Fitting an antibody to primosomal replication protein N

This site on primosomal replication protein N, from Betaproteobacteria, poses a problem of mixed chemistry. A proline-bearing loop and several nonpolar side chains lie among charged residues, so a binder has to cover greasy surface without stranding charges away from water.

Target sequence: MQNRLVLTVTVDREDALRYTPAGLPVVEMWLKHQSRQSAGGFERDVACDIQAVWVGEEAKKHAGKLAGRVMNVTGFLSQRSLRNPRLVLNIEYVEFVKG

Starting antibody Fv: VH: QVQLLQSGAELVRPGSSVKISCKASGYTLTSAQYHWVKQRPGQGLEWIGQIYDTNGKTHYNGNFRDKATLTADKSSSTAYMHLSSLTSEDSAVYFCARFDLEPNDEAYWGQGTLVTVSA VL: DIQMTQSPASLSVSVGETVTITCRASENIDDRFIWYQQKQGKSPQLLVYAASILYDGVPSRFSGSGSGTQYSLKINSLQSEDFGSYYCQHVYSRPHTFGAGTKLEIK

The two are predicted to dock like this:
């Protein structure tokens, strides 16, 4: 089953680095996206804000340095938790756009 | 809400073995680590090891490497600890804990399993 | 292995008092650190993780602080249900060692 989201985003807000009870580094962010897309024979300007989470030692390396950055993110969507149905982008890979 | 239910108390003879189960019930679709902890009567907590439920990868405290074997069955949401070659030093309450690997920060503890090794 | 030196080993205090328990790691553990409460005959319960984050459902009179090698748990305005044992644990590296515990008793 596929679940893959690829976006170019600007990091609007970055929360402080935290750790899970298991000791995993977690960086939470709000991401902004804007683009022009074609679907159904029509072009439209699209925009979205999405909450994202980046887990692991690679995320820790960039913690505190993400706000305002432009990046290409690859990840998958899930609910934030079984008790919180809000969608979140779970980041697996980040490529920073030179800016 | 997740609850962890461990198997019941064990009274066993020296040289035997036991297998303790730890079943997560409720809403448990996430990936997790299961940790095992020993507590002798009136004593503190001792970390035994951990297992990832998705791939079965384990890490042990060196003091327990030849004593404990951890397994997990994600399809039944159950973790297991096998204790071998039991001696009186193994008499303790054994706890399991399930720590989510998702960024939801969930962690739950089982009720403990008393193991008594007596001749 | 990283050693966790917890102090004091026991305290005898009254309801309403403020208590501080400390834990020192033998190496920097980068805030990958947990405080637990354990009541007599019960399993450990998570109070604070990541050194300072209060676990969901834990009363705000509990707070964690510290960094590097030095960590503290503070209980403001102690309640009768707060008596029991307290343990620290690092989750920085394996094995995930615990402190020896602090027994908090009613005076």
């Amino acid at each position: 089953m596929q679940n893959r989201l690829v976006l170019t985003v600007t990091v609007d807000r970055e929360d402080a680095l935290r750790y899970t009870p298991a000791g995993l580094p977690v960086v939470e962010m709000w991401l902004k996206h804007q683009s022009r897309q074609s679907a159904g024979g029509f072009e439209r300007d699209v925009a979205c804000d999405i909450q994202a989470v980046w887990v692991g030692e690679e995320a820790k390396k960039h913690a505190g340095k993400l706000a305002g950055r432009v990046m290409n993110v690859t990840g998958f969507l899930s609910q934030r938790s079984l008790r919180n149905p809000r969608l979140v982008l779970n980041i697996e890979y980040v490529e920073f756009v030179k800016g | 809400q997740v609850q962890l239910l461990q198997s019941g108390a064990e009274l066993v003879r020296p040289g035997s073995s036991v297998k303790i189960s730890c079943k997560a019930s409720g809403y448990t679709l996430t990936s997790a680590q299961y940790h095992w902890v020993k507590q002798r009567p009136g004593q503190g907590l001792e970390w035994i090891g951990q297992i990832y439920d998705t791939n079965g990868k384990t890490h042990y405290n060196g003091n327990f490497r030849d004593k404990a074997t951890l397994t997990a069955d994600k399809s039944s949401s159950t973790a297991y600890m096998h204790l071998s070659s039991l001696t009186s030093e193994d008499s303790a309450v054994y706890f399991c804990a399930r720590f989510d690997l998702e960024p939801n920060d969930e962690a739950y503890w089982g009720q403990g399993t008393l193991v008594t090794v007596s001749a | 292995d990283i050693q966790m030196t917890q102090s004091p080993a026991s305290l005898s205090v009254s309801v309403g008092e403020t208590v501080t328990i400390t834990c020192r790691a033998s190496e920097n553990i980068d805030d990958r650190f947990i405080w637990y409460q354990q009541k007599q005959g019960k399993s450990p319960q998570l109070l604070v993780y990541a050194a300072s984050i209060l676990y969901d459902g834990v009363p705000s009179r509990f707070s964690g602080s510290g960094s590097g090698t030095q960590y503290s748990l503070k209980i403001n305005s102690l309640q009768s249900e707060d008596f029991g044992s307290y343990y620290c644990q690092h989750v920085y590296s394996r094995p995930h060692t615990f402190g020896a515990g602090t027994k908090l008793e009613i005076k």

All structures and outcomes here are computed, and none has been checked by experiment. H: and L: mark the antibody's heavy and light chains, and unprefixed residues belong to the target. Numbering is sequential along each chain rather than by an antibody scheme.

Step 1 tries H:E106K and L:A50R, and the estimated affinity is far lower than that of the starting design. H:E106 in CDR-H3 normally forms a salt bridge with R83, while L:A50 in CDR-L2 rests against Y19. The variant has no reliable placement, but adding positive charge near target arginines is a plausible cause.

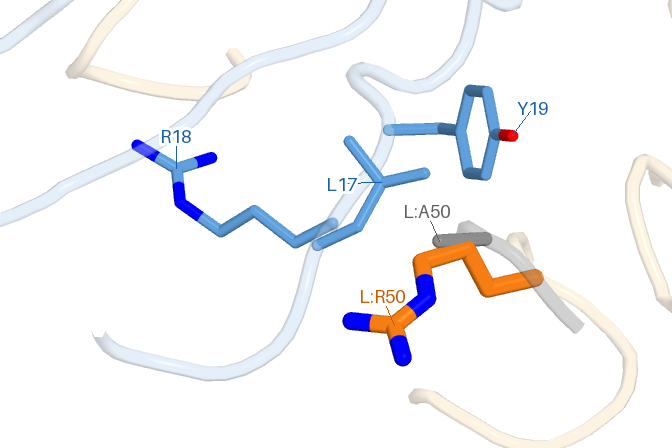
L:A50R beside L17, R18 and Y19, with the old side chain gray, the new one orange and target residues blue. Here and below, any dashes link polar atoms that lie close in one sampled model; the text follows the consensus of the predictions, so the two can differ.

In step 2, H:F99W and L:Y49F make the predicted interaction weaker than the starting one. Position H:99 in CDR-H3 still lies against P21 and A22, and framework position L:49 against T20 and P21, so the contacts do not explain the loss.

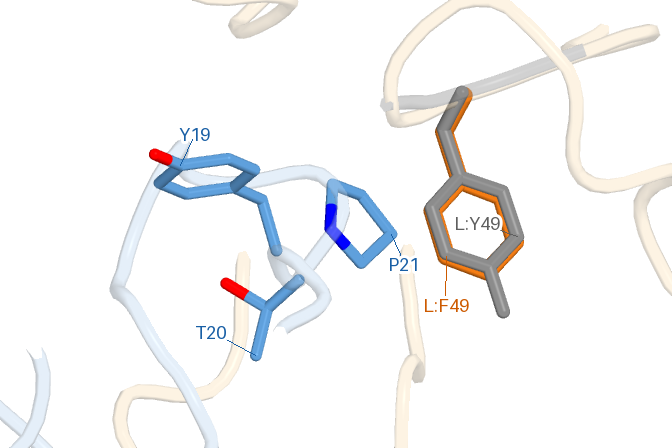
L:Y49F beside Y19, T20 and P21.

After step 3's H:F99Y, H:P103F and L:R32Y, modelled binding is far worse than at the start. H:P103 in CDR-H3 originally covers V26, V53 and V55, and L:R32 in CDR-L1 pairs with E57 and hydrogen bonds to the G23 backbone. With no dependable structure for the variant, the blame cannot be divided.

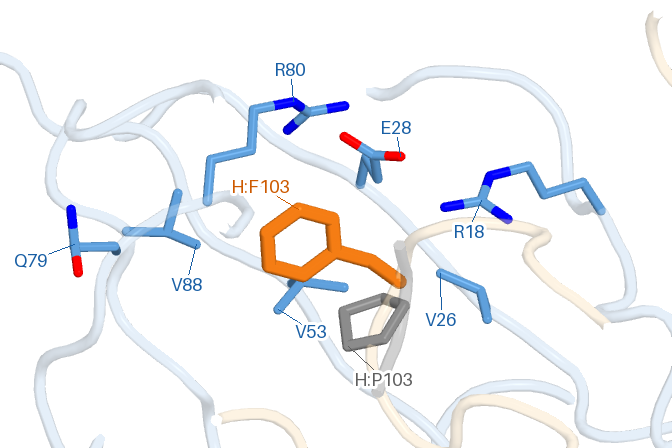
H:P103F among R18, V26, V53, R80 and V88.

In step 4's variant, H:F99Y with L:R32Y, the computed interaction is greatly weakened. This pair thus unsettles the complex even with H:P103 intact. Tyrosine cannot replace arginine's salt bridge to E57, though the added hydroxyl at H:99 may also matter.

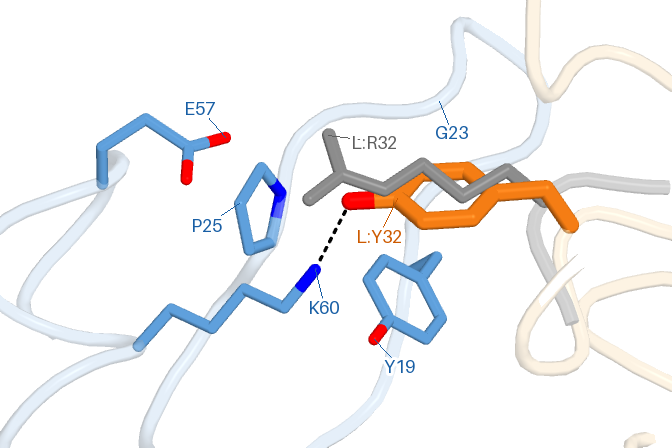
L:R32Y near Y19, G23, E57 and K60.

With H:Y27F, H:L29S and H:D105N in step 5, predicted binding strength seems higher than at the start, making this the best design so far. In CDR-H1, the ring at H:27 eases off L82, and H:S29 grazes it where leucine had no lasting contact. The backbones of H:G26 and H:T28 gain hydrogen bonds to R83 and L82, respectively, suggesting a better seated loop. In CDR-H3, H:N105 stays against P21 and trades a salt bridge to R18 for a hydrogen bond.

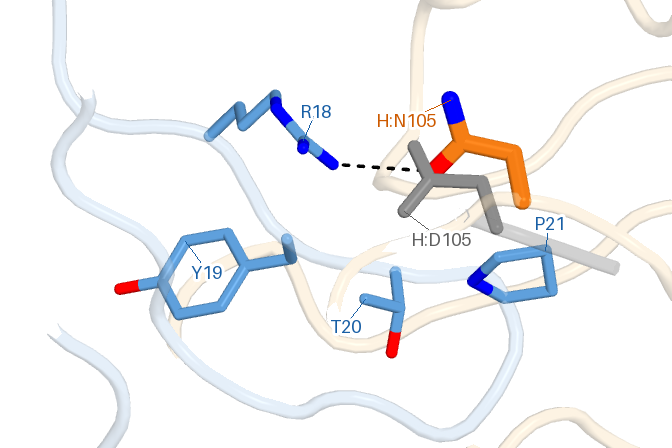
H:D105N beside R18, Y19, T20 and P21.

Step 6 introduces H:E102D and H:P103F. The predicted outcome for binding is an improvement, and both are carried forward. Position H:102 remains peripheral. H:F103 keeps the backbone hydrogen bond to R18 and the contacts with V26 and V53, leaving V55 to reach R80 and V88, while H:N104 gains a hydrogen bond to the R80 backbone. The larger ring probably covers this largely nonpolar patch better, though its effect is not isolated.

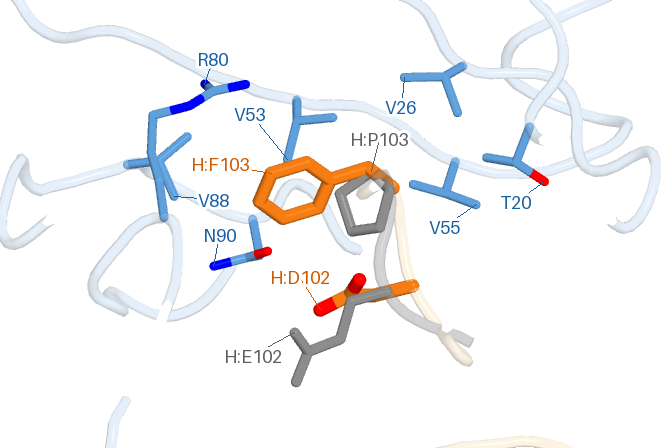
H:P103F and H:E102D with T20, V26, V53, V55, R80 and V88.

Step 7 combines H:N104E, L:R32Q and L:Y49P, and affinity is estimated to be far below that of the best design so far. No trustworthy complex emerges. Glutamine lacks the charge that pairs with E57, proline may distort the framework beside P21, and the new bond to R80 is also at risk.

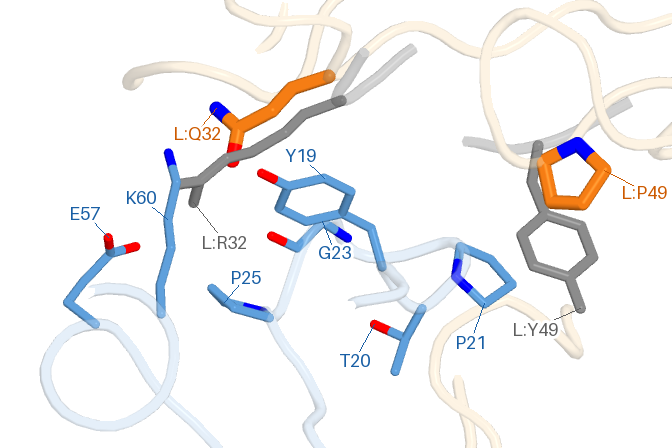
L:R32Q and L:Y49P near Y19, P21, G23 and E57, with the variant laid onto the earlier design's pose.

Relative to the best design so far, step 8's H:N104E and L:A50W make the modelled interaction much weaker. They replace the asparagine bonded to R80 and the small alanine against Y19. Tryptophan may not fit there, but the variant's position is too uncertain to tell.

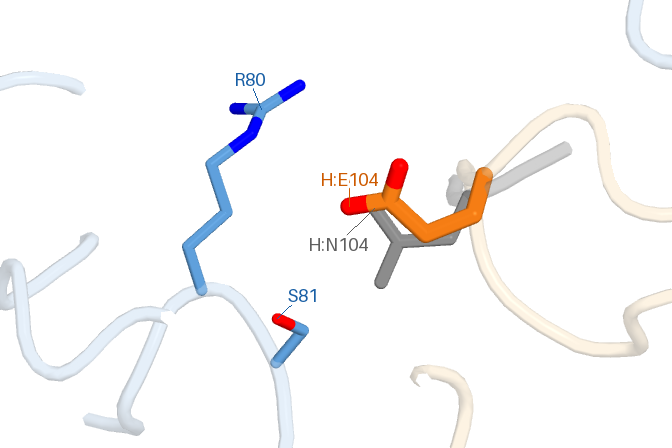
H:N104E beside R80 and S81.

Binding after H:F99G and H:F103S, in step 9, is predicted to be far worse. One ring is removed from P21 and A22, the other from V26 and V53. Losing so much nonpolar surface may be why the antibody finds no convincing seat.

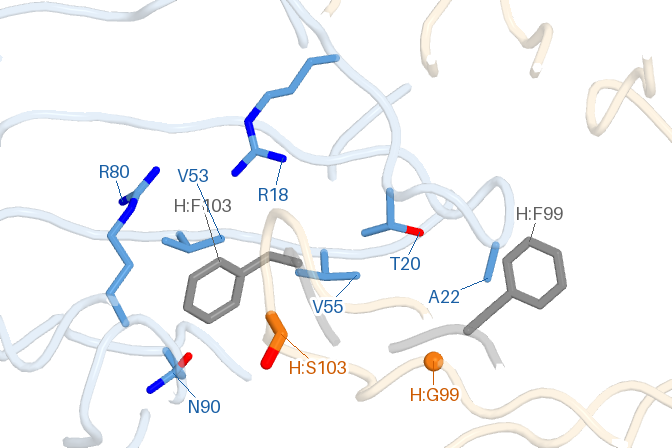
H:F103S and H:F99G with R18, A22, V53, V55 and R80.

In step 10's variant, with H:T30I, H:D102S and L:Y49V, the computed interaction is roughly preserved, and the substitutions are not kept. Isoleucine in CDR-H1 meets L82 as threonine does, and H:102 still only brushes the target. L:V49 loses T20 but holds P21, where added contacts from L:I34 and L:L46 may compensate.

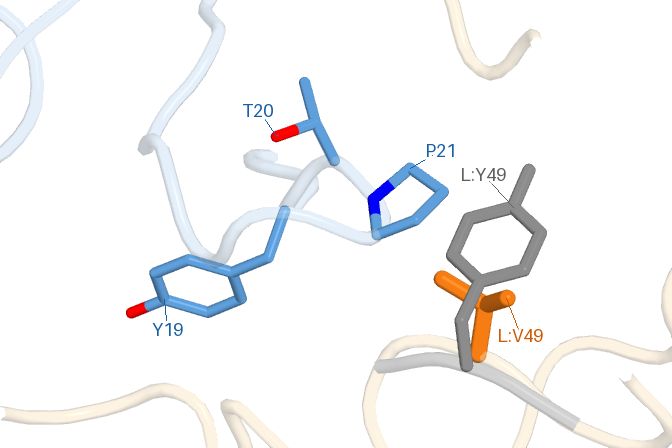
L:Y49V beside Y19, T20 and P21.

For H:F103Y with L:R32Y, in step 11, predicted binding strength seems far lower than for the best design so far. The new contacts cannot be read reliably. A hydroxyl is added to the ring covering the valines, and once again a collapse accompanies removal of the arginine that pairs with E57.

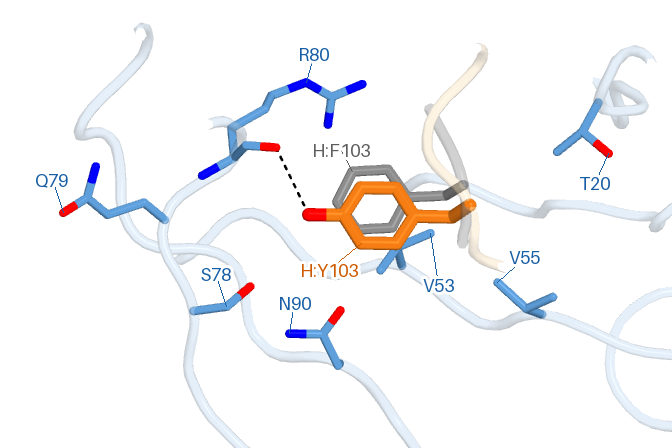
H:F103Y near V53, V55, Q79 and R80.

Step 12 makes the substitutions H:F27S, L:D30E and L:Y49K. The expected outcome for binding is a steep decline, with no clear bound arrangement. H:F27 only skims L82, and glutamate retains the charge that L:D30 in CDR-L1 offers K60. That casts suspicion on lysine, which brings a charge to the packing around P21.

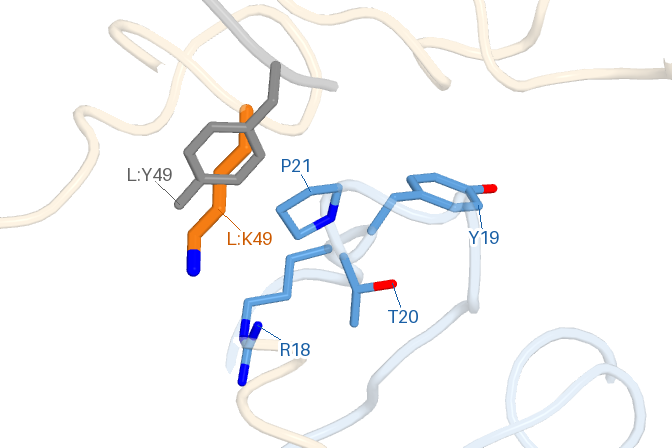
L:Y49K beside R18, Y19, T20 and P21.

Step 13 pairs H:F103Y with H:A107V, and estimated affinity is lower than that of the best design so far. Tyrosine keeps V26 and V53 and bonds to the R80 backbone, but loses V88 and the backbone bond to R18. H:107 in CDR-H3 touches P21 either way, while H:T28 loses its bond to L82. The new hydrogen bond apparently does not repay these losses.

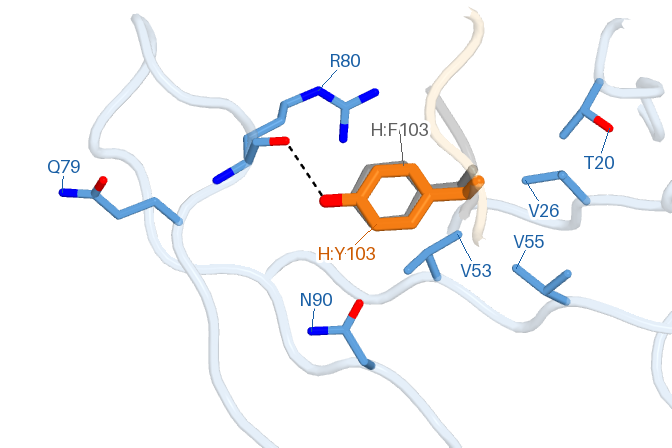
H:F103Y among V26, V53, V55 and R80.

In step 14, H:D102K, L:D31E and L:I34V make the predicted interaction much weaker. In CDR-L1, L:31 still grazes Y19, and L:V34 sits more firmly on P21. However, H:102 leaves the edge of T20 and L24 for F76, and CDR-H1 loses contacts with L82 and R83, suggesting that the heavy chain is displaced.

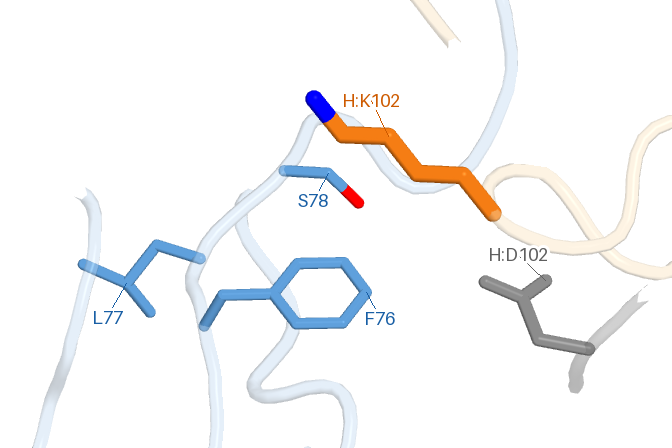
H:D102K near F76, L77 and S78, with the old binder laid onto the new pose.

After step 15's H:F99M and L:A50S, modelled binding is better than that of the best design so far, and both are kept. Methionine covers P21 and A22 as phenylalanine did. Serine stays against Y19 and adds a hydrogen bond to its backbone, while L:I34 and L:L46 close on P21 and L:I53 on R18. A flexible nonpolar chain and a small hydrogen bond donor could each help the fit.

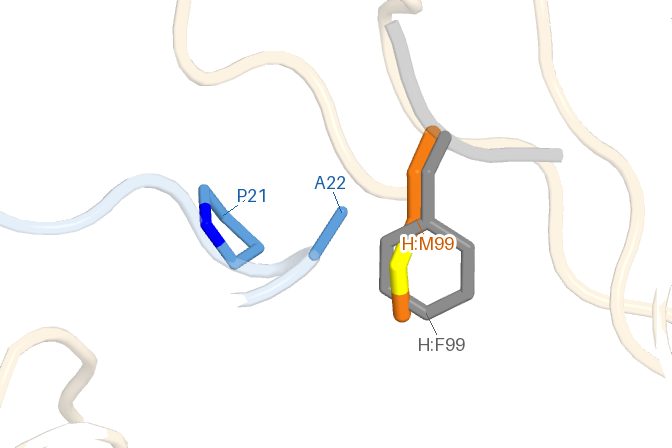
H:F99M beside P21 and A22.

In step 16's variant, H:F103L with L:V91T, the computed interaction is sharply weakened. Leucine touches V53 and V55 but gives up V26, R80 and the bond to R18, and H:N104 and H:N105 lose their hydrogen bonds too. In CDR-L3, threonine merely brushes G23, where valine covers both A22 and G23. Either loss of packing could contribute.

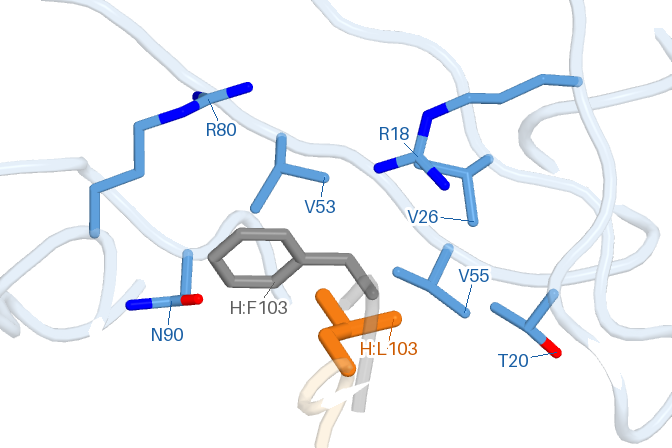
H:F103L among R18, V26, V53, V55 and R80.

With L:D31W and L:S50W in step 17, predicted binding strength seems far lower than for the best design so far. Both original residues lie against Y19, and the variant cannot be placed with confidence. Crowding is a reasonable guess, along with loss of the serine's hydrogen bond.

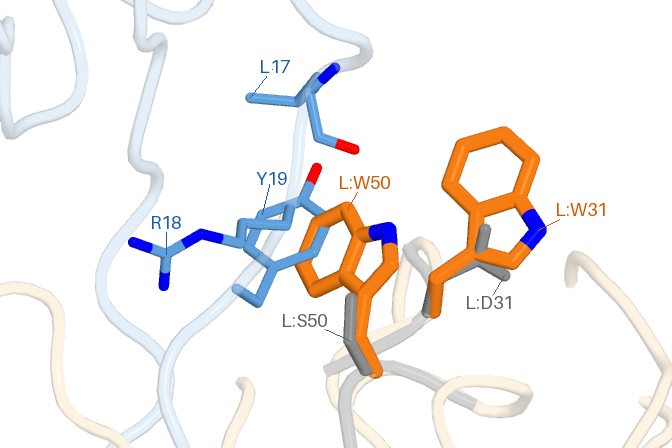
L:S50W and L:D31W near L17, R18 and Y19, with the variant laid onto the earlier design's pose.

Step 18 introduces H:T30K and H:F103D. The predicted outcome for binding is a large decline. Aspartate forms salt bridges with R18 and R80, but loses V53 and sits near the like-charged E28. H:K30 lets go of L82, and H:N104 loses its bond to R80. The new ion pairs seem a poor exchange for the lost packing.

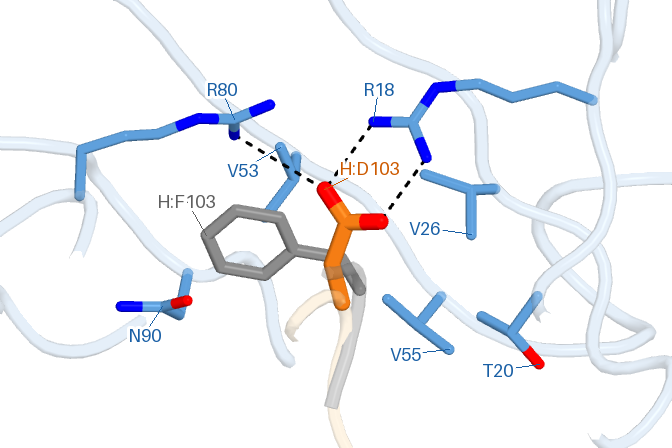
H:F103D among R18, V26, V53, V55 and R80.

The best design overall comes from step 15 and carries H:Y27F, H:L29S, H:F99M, H:E102D, H:P103F, H:D105N and L:A50S. It is predicted to bind far better than the start, with a confidently modelled interface.

Final sequence: VH: QVQLLQSGAELVRPGSSVKISCKASGFTSTSAQYHWVKQRPGQGLEWIGQIYDTNGKTHYNGNFRDKATLTADKSSSTAYMHLSSLTSEDSAVYFCARMDLDFNNEAYWGQGTLVTVSA VL: DIQMTQSPASLSVSVGETVTITCRASENIDDRFIWYQQKQGKSPQLLVYSASILYDGVPSRFSGSGSGTQYSLKINSLQSEDFGSYYCQHVYSRPHTFGAGTKLEIK

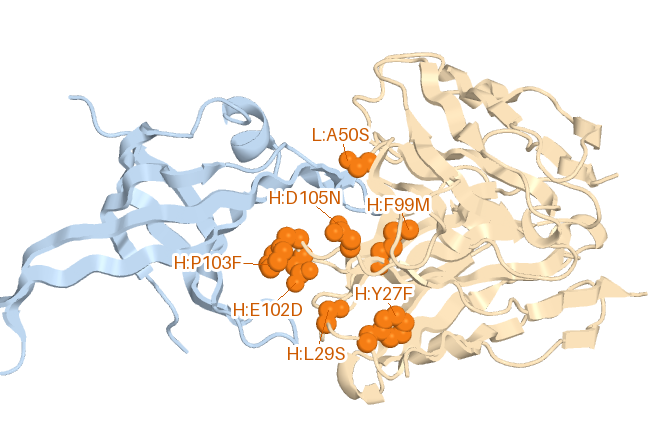
The whole final complex, with the target pale blue, the binder pale orange and side chains that differ from the start as orange spheres.

The predictions favor a snug nonpolar collar around the target's P21 and A22, built from H:M99, H:A107, L:I34, L:L46, L:Y49 and L:V91, together with phenylalanine at H:103 over V26 and V53. Around this they favor well-placed polar partners: a small serine at L:50 for the Y19 backbone, asparagines at H:104 and H:105 for R80 and R18, arginine at L:32 for E57, and aspartate at L:30 for K60. The CDR-H1 backbone holds L82 and R83.

Because the substitutions come in groups, the warnings are inferences. The predictions lean against replacing L:R32, putting bulky residues at L:50, swapping H:F103 for something smaller or more polar, and adding lysine beside this arginine-rich site.